The binder covered a surface of a DUF2478 domain-containing protein from a Rhodospirillaceae bacterium made up of an exposed strand, a neighboring helix and nearby loops.

Target: MTDSTAMNENTPAWHAWMRPDQRTGYAVAAVASNGSGTTGLVLTEVARRLQAEGHRLAGVVQIEQDRDPDALCDMVLTVLPDGPRIDITQILGRHAQSCRLDQQALEDAVGFVDRSLDDRSQLLVINKFGKRESEGGGFRQTIARAVELDVPVLLGIGTEERHALEDYIGEDLVILPDDAGTILAWCHSCLEKH

Starting nanobody (VHH): QVQLQESGGGLVQAGGSLRLSCAASGRTSSIGSMGWFRQAPGKEREFVAAIILDGGSTYDADSVKGRFAISRDNAKNTVYLQMNSLKPEDTAVYYCAALKKEYFSSEADRYDYWGQGTQVTVSS

Predicted starting complex, target first:
């Protein structure tokens, strides 16, 4: 294979973590937010393309077209592969500038994912490793189960939870840019080895 | 353009059962999901259960999980709420609601259409 098609040495270290002779642990990658709020949509596009290729996914992604200019916060998740869509937003008054997770709705989404995740799943996608996960709840146990099943894990994270995720996963965590092409390349690498 | 009519409420003793019905009429092809909310006196309207009409997936509030079941008939113009093992705290006005989108929501403000409500009273 020619090096002319390879990413140059300025590429994030995920290539180094992906090399077969250096990989000794879990296939877990996190997509770091660049502050634009687009990471959830990028993960949705990645999941759509992998499913179109015939891969069996588990997890949750954000739906693309639930943004309402009059809504202060919209978080509707699609449960993969064939699960329902569920609104996990709690609206706090007319003037709230904060979106609050509906913790019960989030737990129900976790339940849907847990029922579909098994050793036939090729990739677990979680739209966001957030405050609930950093505190030991939400999808944290789902991630652990995917690792136990040798199912690769792709997560979205914000800057505030990155340290907690690094502590949770350790040295095997790969950080990916918020770029669908790069993320898909990582996913395809995992799917070829799995 | 969509009208929702609840029926089946009434008085029942604790431990008993009721089945609520919600019949939709008008432009029912625009409905993606339907659900039930309830409101006890002096309280906020509380989500109970929802169903996505295409595929029939259901979603229940934790407070009623295992006791209530939402379903629909084959014509998909009527949804039901089967309520078992009723408790006095289930006493409320039960409202049917419909959403043009194909997703579950526990937020009443998301719903496009509402029925008039039916009273359920559970005596101890």
């Amino acid at each position: 294979m020619t090096d002319s098609t390879a990413m140059n040495e300025n590429t994030p270290a995920w290539h180094a973590w992906m090399r077969p002779d250096q990989r000794t642990g879990y296939a877990v990658a996190a997509v770091a937010s660049n502050g634009s709020g687009t990471t959830g949509l990028v993960l949705t596009e990645v999941a759509r393309r992998l499913q179109a290729e015939g891969h069996r996914l588990a997890g949750v992604v954000q739906i693309e077209q639930d943004r309402d200019p009059d809504a202060l916060c919209d978080m509707v998740l699609t449960v993969l592969p064939d699960g329902p869509r569920i609104d996990i937003t709690q609206i706090l008054g007319r003037h709230a500038q904060s979106c609050r997770l509906d913790q019960q709705a989030l737990e129900d989404a976790v339940g849907f994912v847990d029922r579909s995740l098994d050793d036939r799943s090729q990739l677990l996608v979680i739209n966001k490793f957030g405050k609930r996960e950093s505190e030991g709840g939400g999808f944290r146990q789902t991630i652990a189960r995917a690792v136990e099943l040798d199912v690769p894990v792709l997560l979205g994270i914000g800057t505030e939870e990155r340290h907690a995720l690094e502590d949770y996963i350790g040295e095997d965590l790969v950080i990916l840019p918020d770029d669908a092409g790069t993320i898909l390349a990582w996913c395809h690498s995992c799917l070829e080895k799995h | 353009q969509v009208q929702l009519q609840e029926s089946g409420g009434g008085l029942v003793q604790a431990g008993g059962s009721l089945r609520l019905s919600c019949a939709a009429s008008g432009r029912t092809s625009s409905i993606g999901s339907m659900g039930w909310f309830r409101q006890a006196p002096g309280k906020e309207r509380e989500f109970v259960a929802a169903i996505i009409l295409d595929g029939g997936s259901t979603y229940d509030a934790d407070s009623v999980k295992g006791r209530f079941a939402i379903s629909r008939d084959n014509a998909k113009n009527t949804v039901y709420l089967q309520m078992n093992s009723l408790k006095p705290e289930d006493t409320a006005v039960y409202y049917c609601a419909a959403l043009k989108k194909e997703y579950f929501s526990s937020e009443a403000d998301r719903y496009d259409y509402w029925g008039q409500g039916t009273q359920v009273t559970v005596s101890s």

Numbering is sequential along each chain, and all substitutions were in the binder. The structures were computed, as was every gain, loss or preservation of binding; nothing was measured. Each trial was compared with the baseline, the best design up to then.

## Trial 1: F104->W

The binder bearing F104->W was predicted to stick less well than the baseline. In CDR3, F104 had rested against target P84 and I86 while its backbone hydrogen-bonded to R85 and D87. The variant could not be placed reliably, perhaps because the larger indole crowded this pairing.

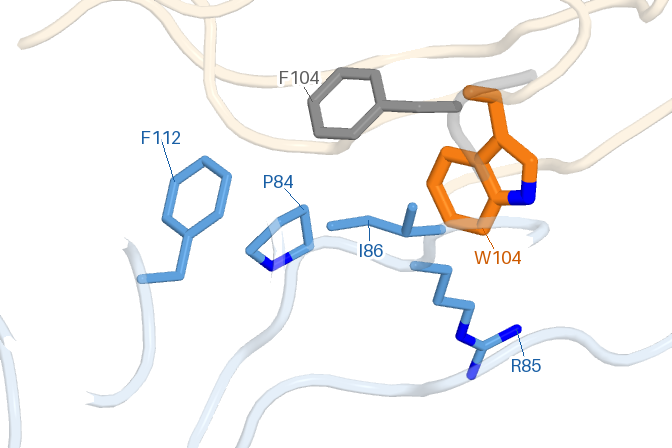
F104->W beside target P84, R85, I86 and F112, with the old side chain gray, the new one orange and target residues blue. Here and below, any dashes link polar atoms that lie close in one sampled model; some don't hold up in repeat predictions, and the text doesn't count them.

## Trial 2: S57->R

With S57->R, the computed verdict was impaired binding. This CDR2 serine had only grazed target P84, and arginine gave no trustworthy complex. That faint contact explains little, though room may have been short.

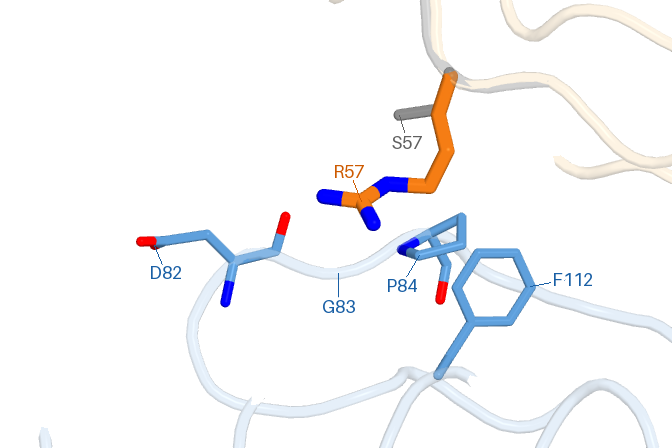
S57->R laid onto the earlier pose, near target D82, G83, P84 and F112.

## Trial 3: Y103->H

According to the model, Y103->H decreased binding. The CDR3 tyrosine had lain across target V76, R85 and D87. Histidine left the binding mode uncertain, possibly because its smaller, more polar ring covered that patch poorly.

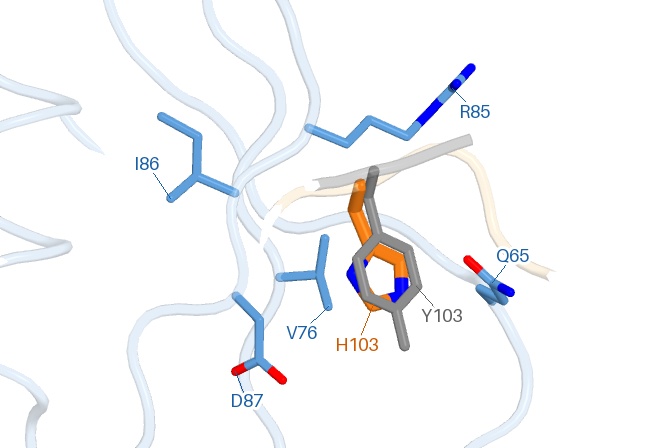
Y103->H with target Q65, V76, R85, I86 and D87.

## Trial 4: Y59->S

Y59->S came out as a probably neutral change in the prediction, and the baseline stayed. The CDR2 tyrosine had leaned on target I86 and D108 and hydrogen-bonded to D108. Serine kept only the hydrogen bond, while binder F104 reached target F112 and binder E107 bonded to the target's I91 backbone. These gains may have offset the missing ring.

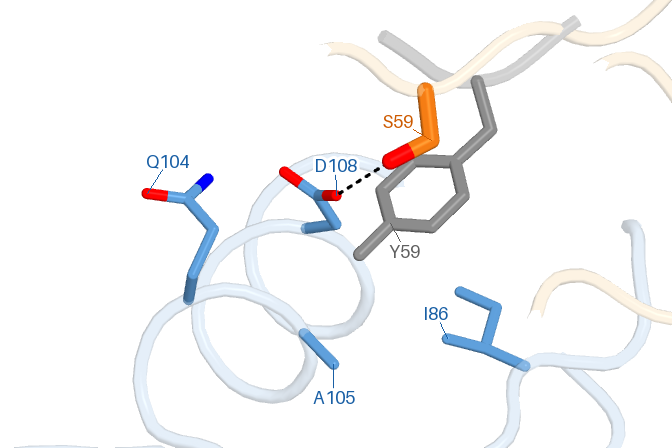
Y59->S with target I86, Q104, A105 and D108.

## Trial 5: I52->L

I52->L was predicted to favor binding and entered the baseline. Leucine actually made less contact with target P84 than the CDR2 isoleucine had. Elsewhere, binder D62 gained a hydrogen bond to target Q104, and binder E107 left the like charge of target D102 and settled against I91, bonding to its backbone. The benefit probably came from this adjusted fit.

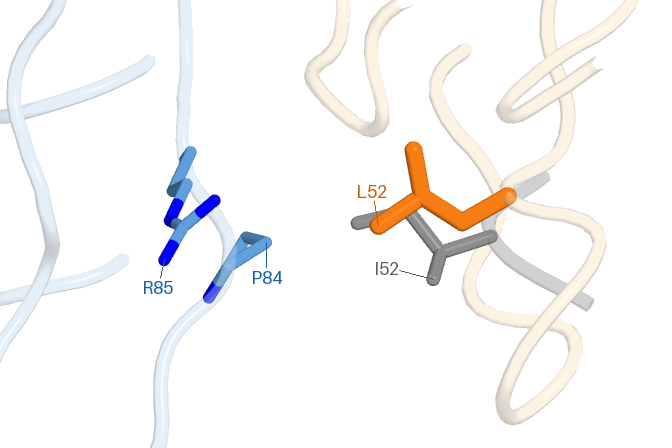
I52->L with target P84 and R85.

## Trial 6: R110->F

With R110->F, modelled binding went down. The CDR3 arginine had formed a salt bridge with target D87, hydrogen-bonded to T89 and the C73 backbone, and touched T89 and I91. Phenylalanine met target M75, T89, C99, R100 and L101 in a different pose, but that packing apparently could not replace the polar network.

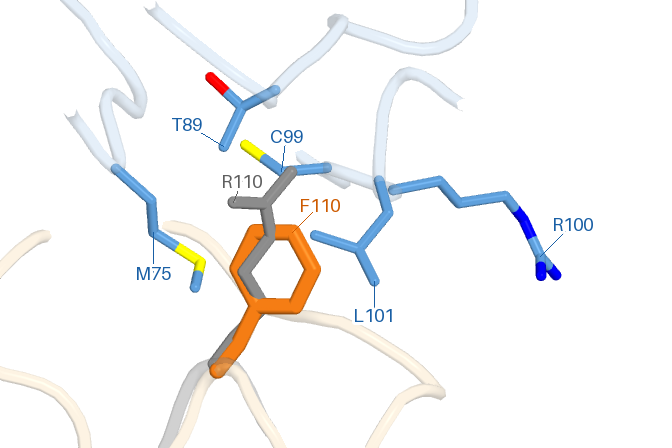
R110->F with the old binder laid onto the new pose, near target M75, T89, C99, R100 and L101.

## Trial 7: Y59->D

The binder carrying Y59->D was expected to stick far less well. No dependable pose replaced tyrosine's contacts with target I86 and D108. Since serine had been tolerated, the likely problem was a carboxylate facing D108, where both hydroxyl side chains could donate a hydrogen bond.

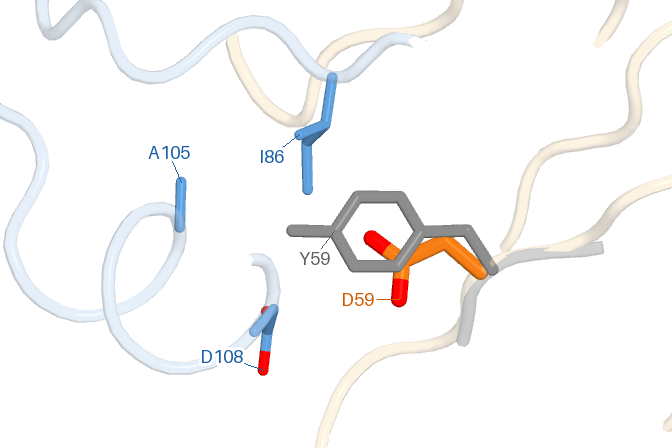
Y59->D laid onto the earlier pose, near target I86, A105 and D108.

## Trial 8: S105->A

For S105->A, the computed verdict was severe impairment. This CDR3 serine had sat against target D87 and hydrogen-bonded to it, and the alanine variant had no convincing placement. Alanine lacks only the hydroxyl, so that bond was probably important.

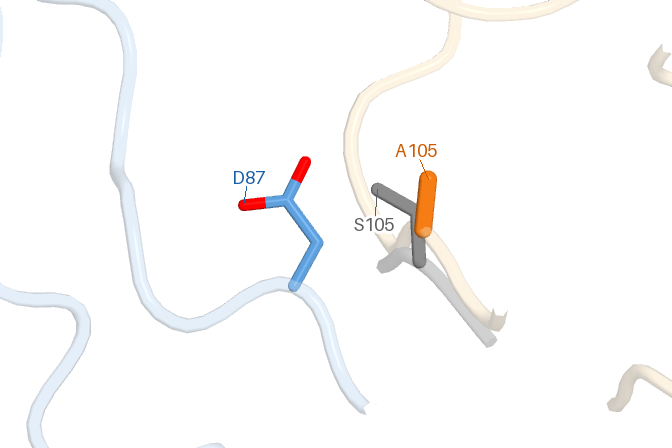
S105->A with target D87.

## Trial 9: S105->K

In the model, S105->K sharply decreased binding and left the complex ill-defined. Lysine could in principle pair with target D87, but probably was too long to reproduce serine's close hydrogen bond. Together with alanine, this suggested a need for a small donor.

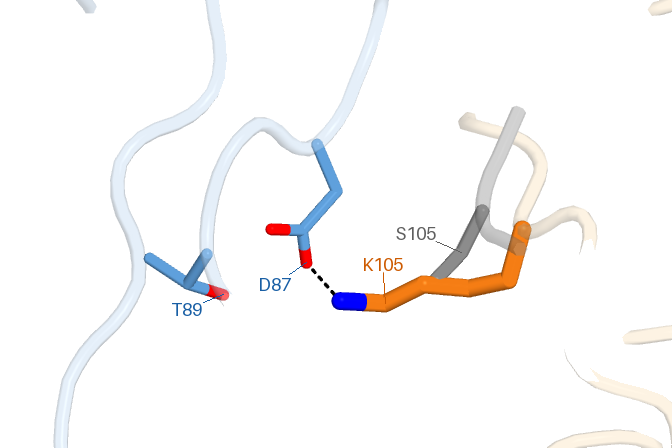
S105->K with target D87 and T89.

## Trial 10: F104->E

F104->E was predicted to make a much worse binder, with no reliable pose. In this baseline, the phenyl ring had contacted target P84, I86 and F112. Glutamate would put a charge, costly to strip of water, against that nonpolar patch.

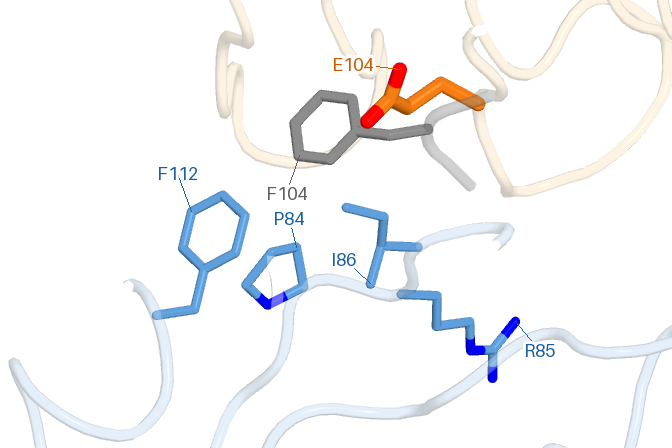
F104->E laid onto the earlier pose, near target P84, R85, I86 and F112.

## Trial 11: F104->Y

F104->Y was computed to be strongly unfavorable, and its placement was uncertain. Tyrosine adds just a hydroxyl to the ring that had fitted among target P84, I86 and F112. Taken with tryptophan and glutamate, this implied little tolerance for extra bulk or polarity.

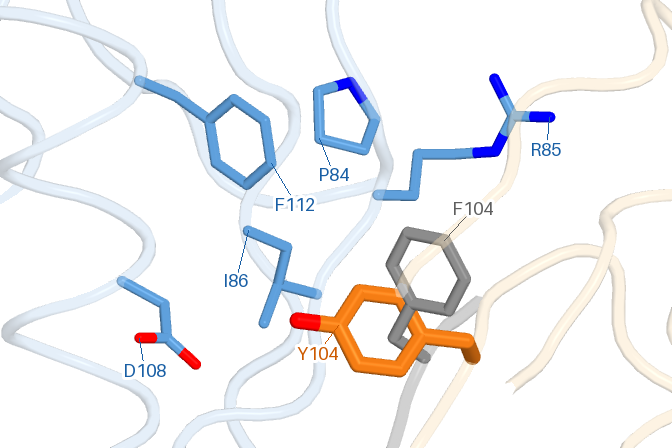
F104->Y with target P84, R85, I86, D108 and F112.

## Trial 12: K101->H

With K101->H, predicted binding fell steeply. The CDR3 lysine had lain against target D66 and hydrogen-bonded to its backbone, whereas histidine yielded no credible complex. Shorter and mostly uncharged, it presumably suited this acidic loop less well.

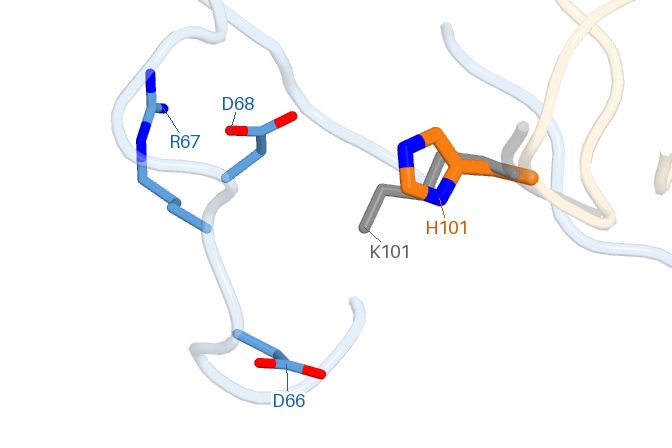
K101->H with target D66, R67 and D68.

## Trial 13: E102->L

The binder bearing E102->L was modelled as sticking far less well, with no settled pose. The CDR3 glutamate had only brushed target R85, too little to explain so large a loss. Its charge may have complemented R85 or supported the loop's shape.

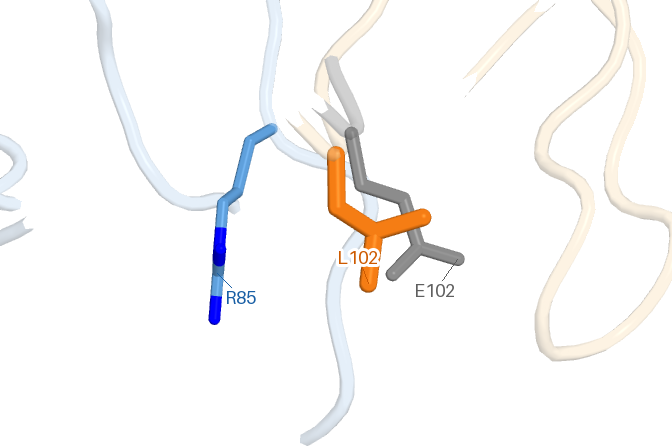
E102->L with target R85.

## Trial 14: D109->N

With D109->N, the computed verdict was improvement, and it joined the baseline. Both residues at this CDR3 position just skimmed target I91, and binder S106 lost its hydrogen bond to target D102, so the contacts did not account for the gain. Shedding a negative charge near an acidic surface may have helped.

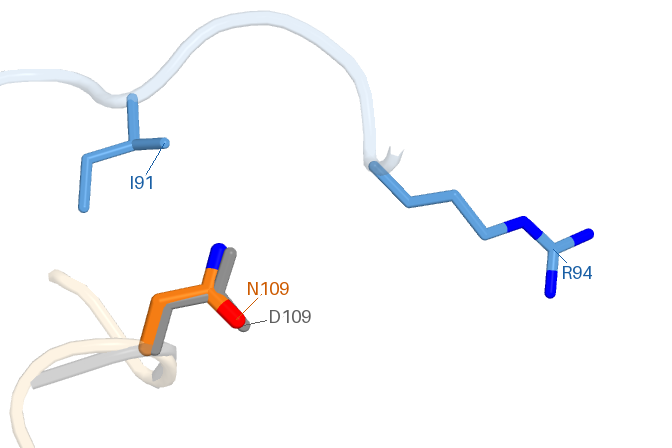
D109->N with target I91 and R94.

## Trial 15: S106->R

According to the model, S106->R greatly increased binding, and it was carried forward. In this baseline, the CDR3 serine had made only glancing contact with target D102 and A105. Arginine formed salt bridges to target D102 and D108 and lay along Q104 and A105. Its reach and positive charge probably let it engage acids that serine had left unused.

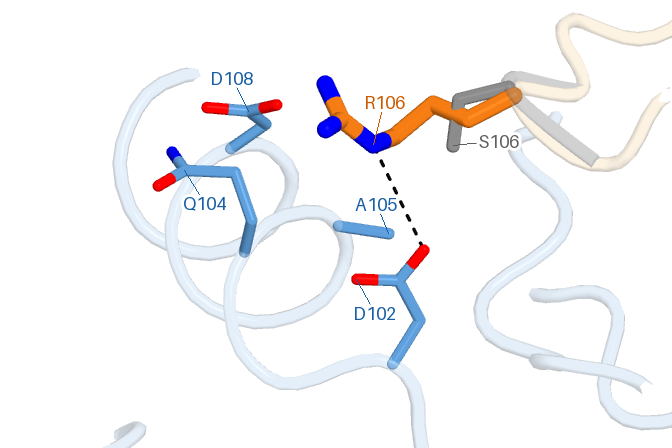
S106->R with target D102, Q104, A105 and D108.

## Trial 16: E102->D

E102->D registered as probably neutral for predicted binding and was not kept. Aspartate preserved the backbone hydrogen bond to target R85 that glutamate made in this baseline, and binder L52 gained packing against target P84. Given the leucine result, charge or polarity seemed to matter more than length.

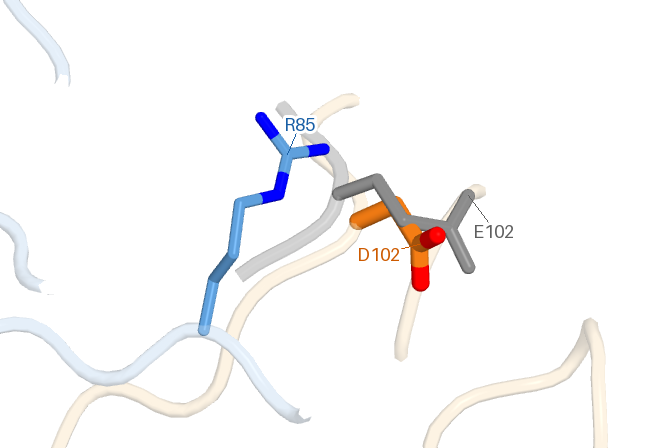
E102->D with target R85.

## Trial 17: Y103->S

Y103->S was predicted to be very unfavorable for binding. Of tyrosine's contacts with target V76, R85 and D87, serine retained only R85, and binder Y59 also lost touch with target I86. As with histidine, a smaller side chain apparently could not span the patch.

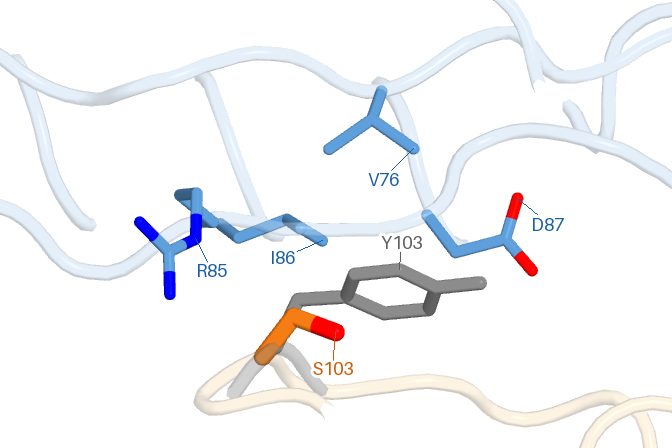
Y103->S with target V76, R85, I86 and D87.

## The overall best design

The best design carried I52->L + D109->N + S106->R. It was predicted to bind far better than the starting nanobody, with a confidently modelled interface.

Final sequence: QVQLQESGGGLVQAGGSLRLSCAASGRTSSIGSMGWFRQAPGKEREFVAAILLDGGSTYDADSVKGRFAISRDNAKNTVYLQMNSLKPEDTAVYYCAALKKEYFSREANRYDYWGQGTQVTVSS

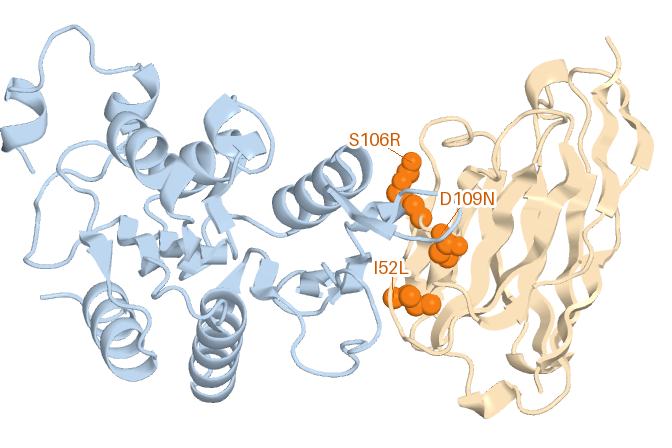
The final complex, with the target pale blue, the binder pale orange and side chains that differ from the start as orange spheres.

## What this target wants from a binder

The predictions favored an interface carried by CDR3, paired backbone to backbone with the target strand at R85 and D87. Binder position 104 preferred phenylalanine against target P84, I86 and F112, while 103 preferred tyrosine's broad ring across target V76, R85 and D87.

Around this core, the models favored donors and positive charge facing the target's acids: binder K101 at D66, a small S105 and a long R110 at D87, and R106 between D102 and D108. Either acid served at binder 102, and either tyrosine or serine at 59. Leucine at 52 and asparagine at 109 were preferred, probably for indirect reasons.

The predictions argued against enlarging or polarizing binder F104, shrinking Y103, or putting arginine at 57, an acid at 59 or leucine at 102. They also disfavored histidine at 101 and trading the polar contacts at 105 and 110 for nonpolar ones. Even a complementary charge, such as lysine at 105, was disfavored where it seemed not to fit.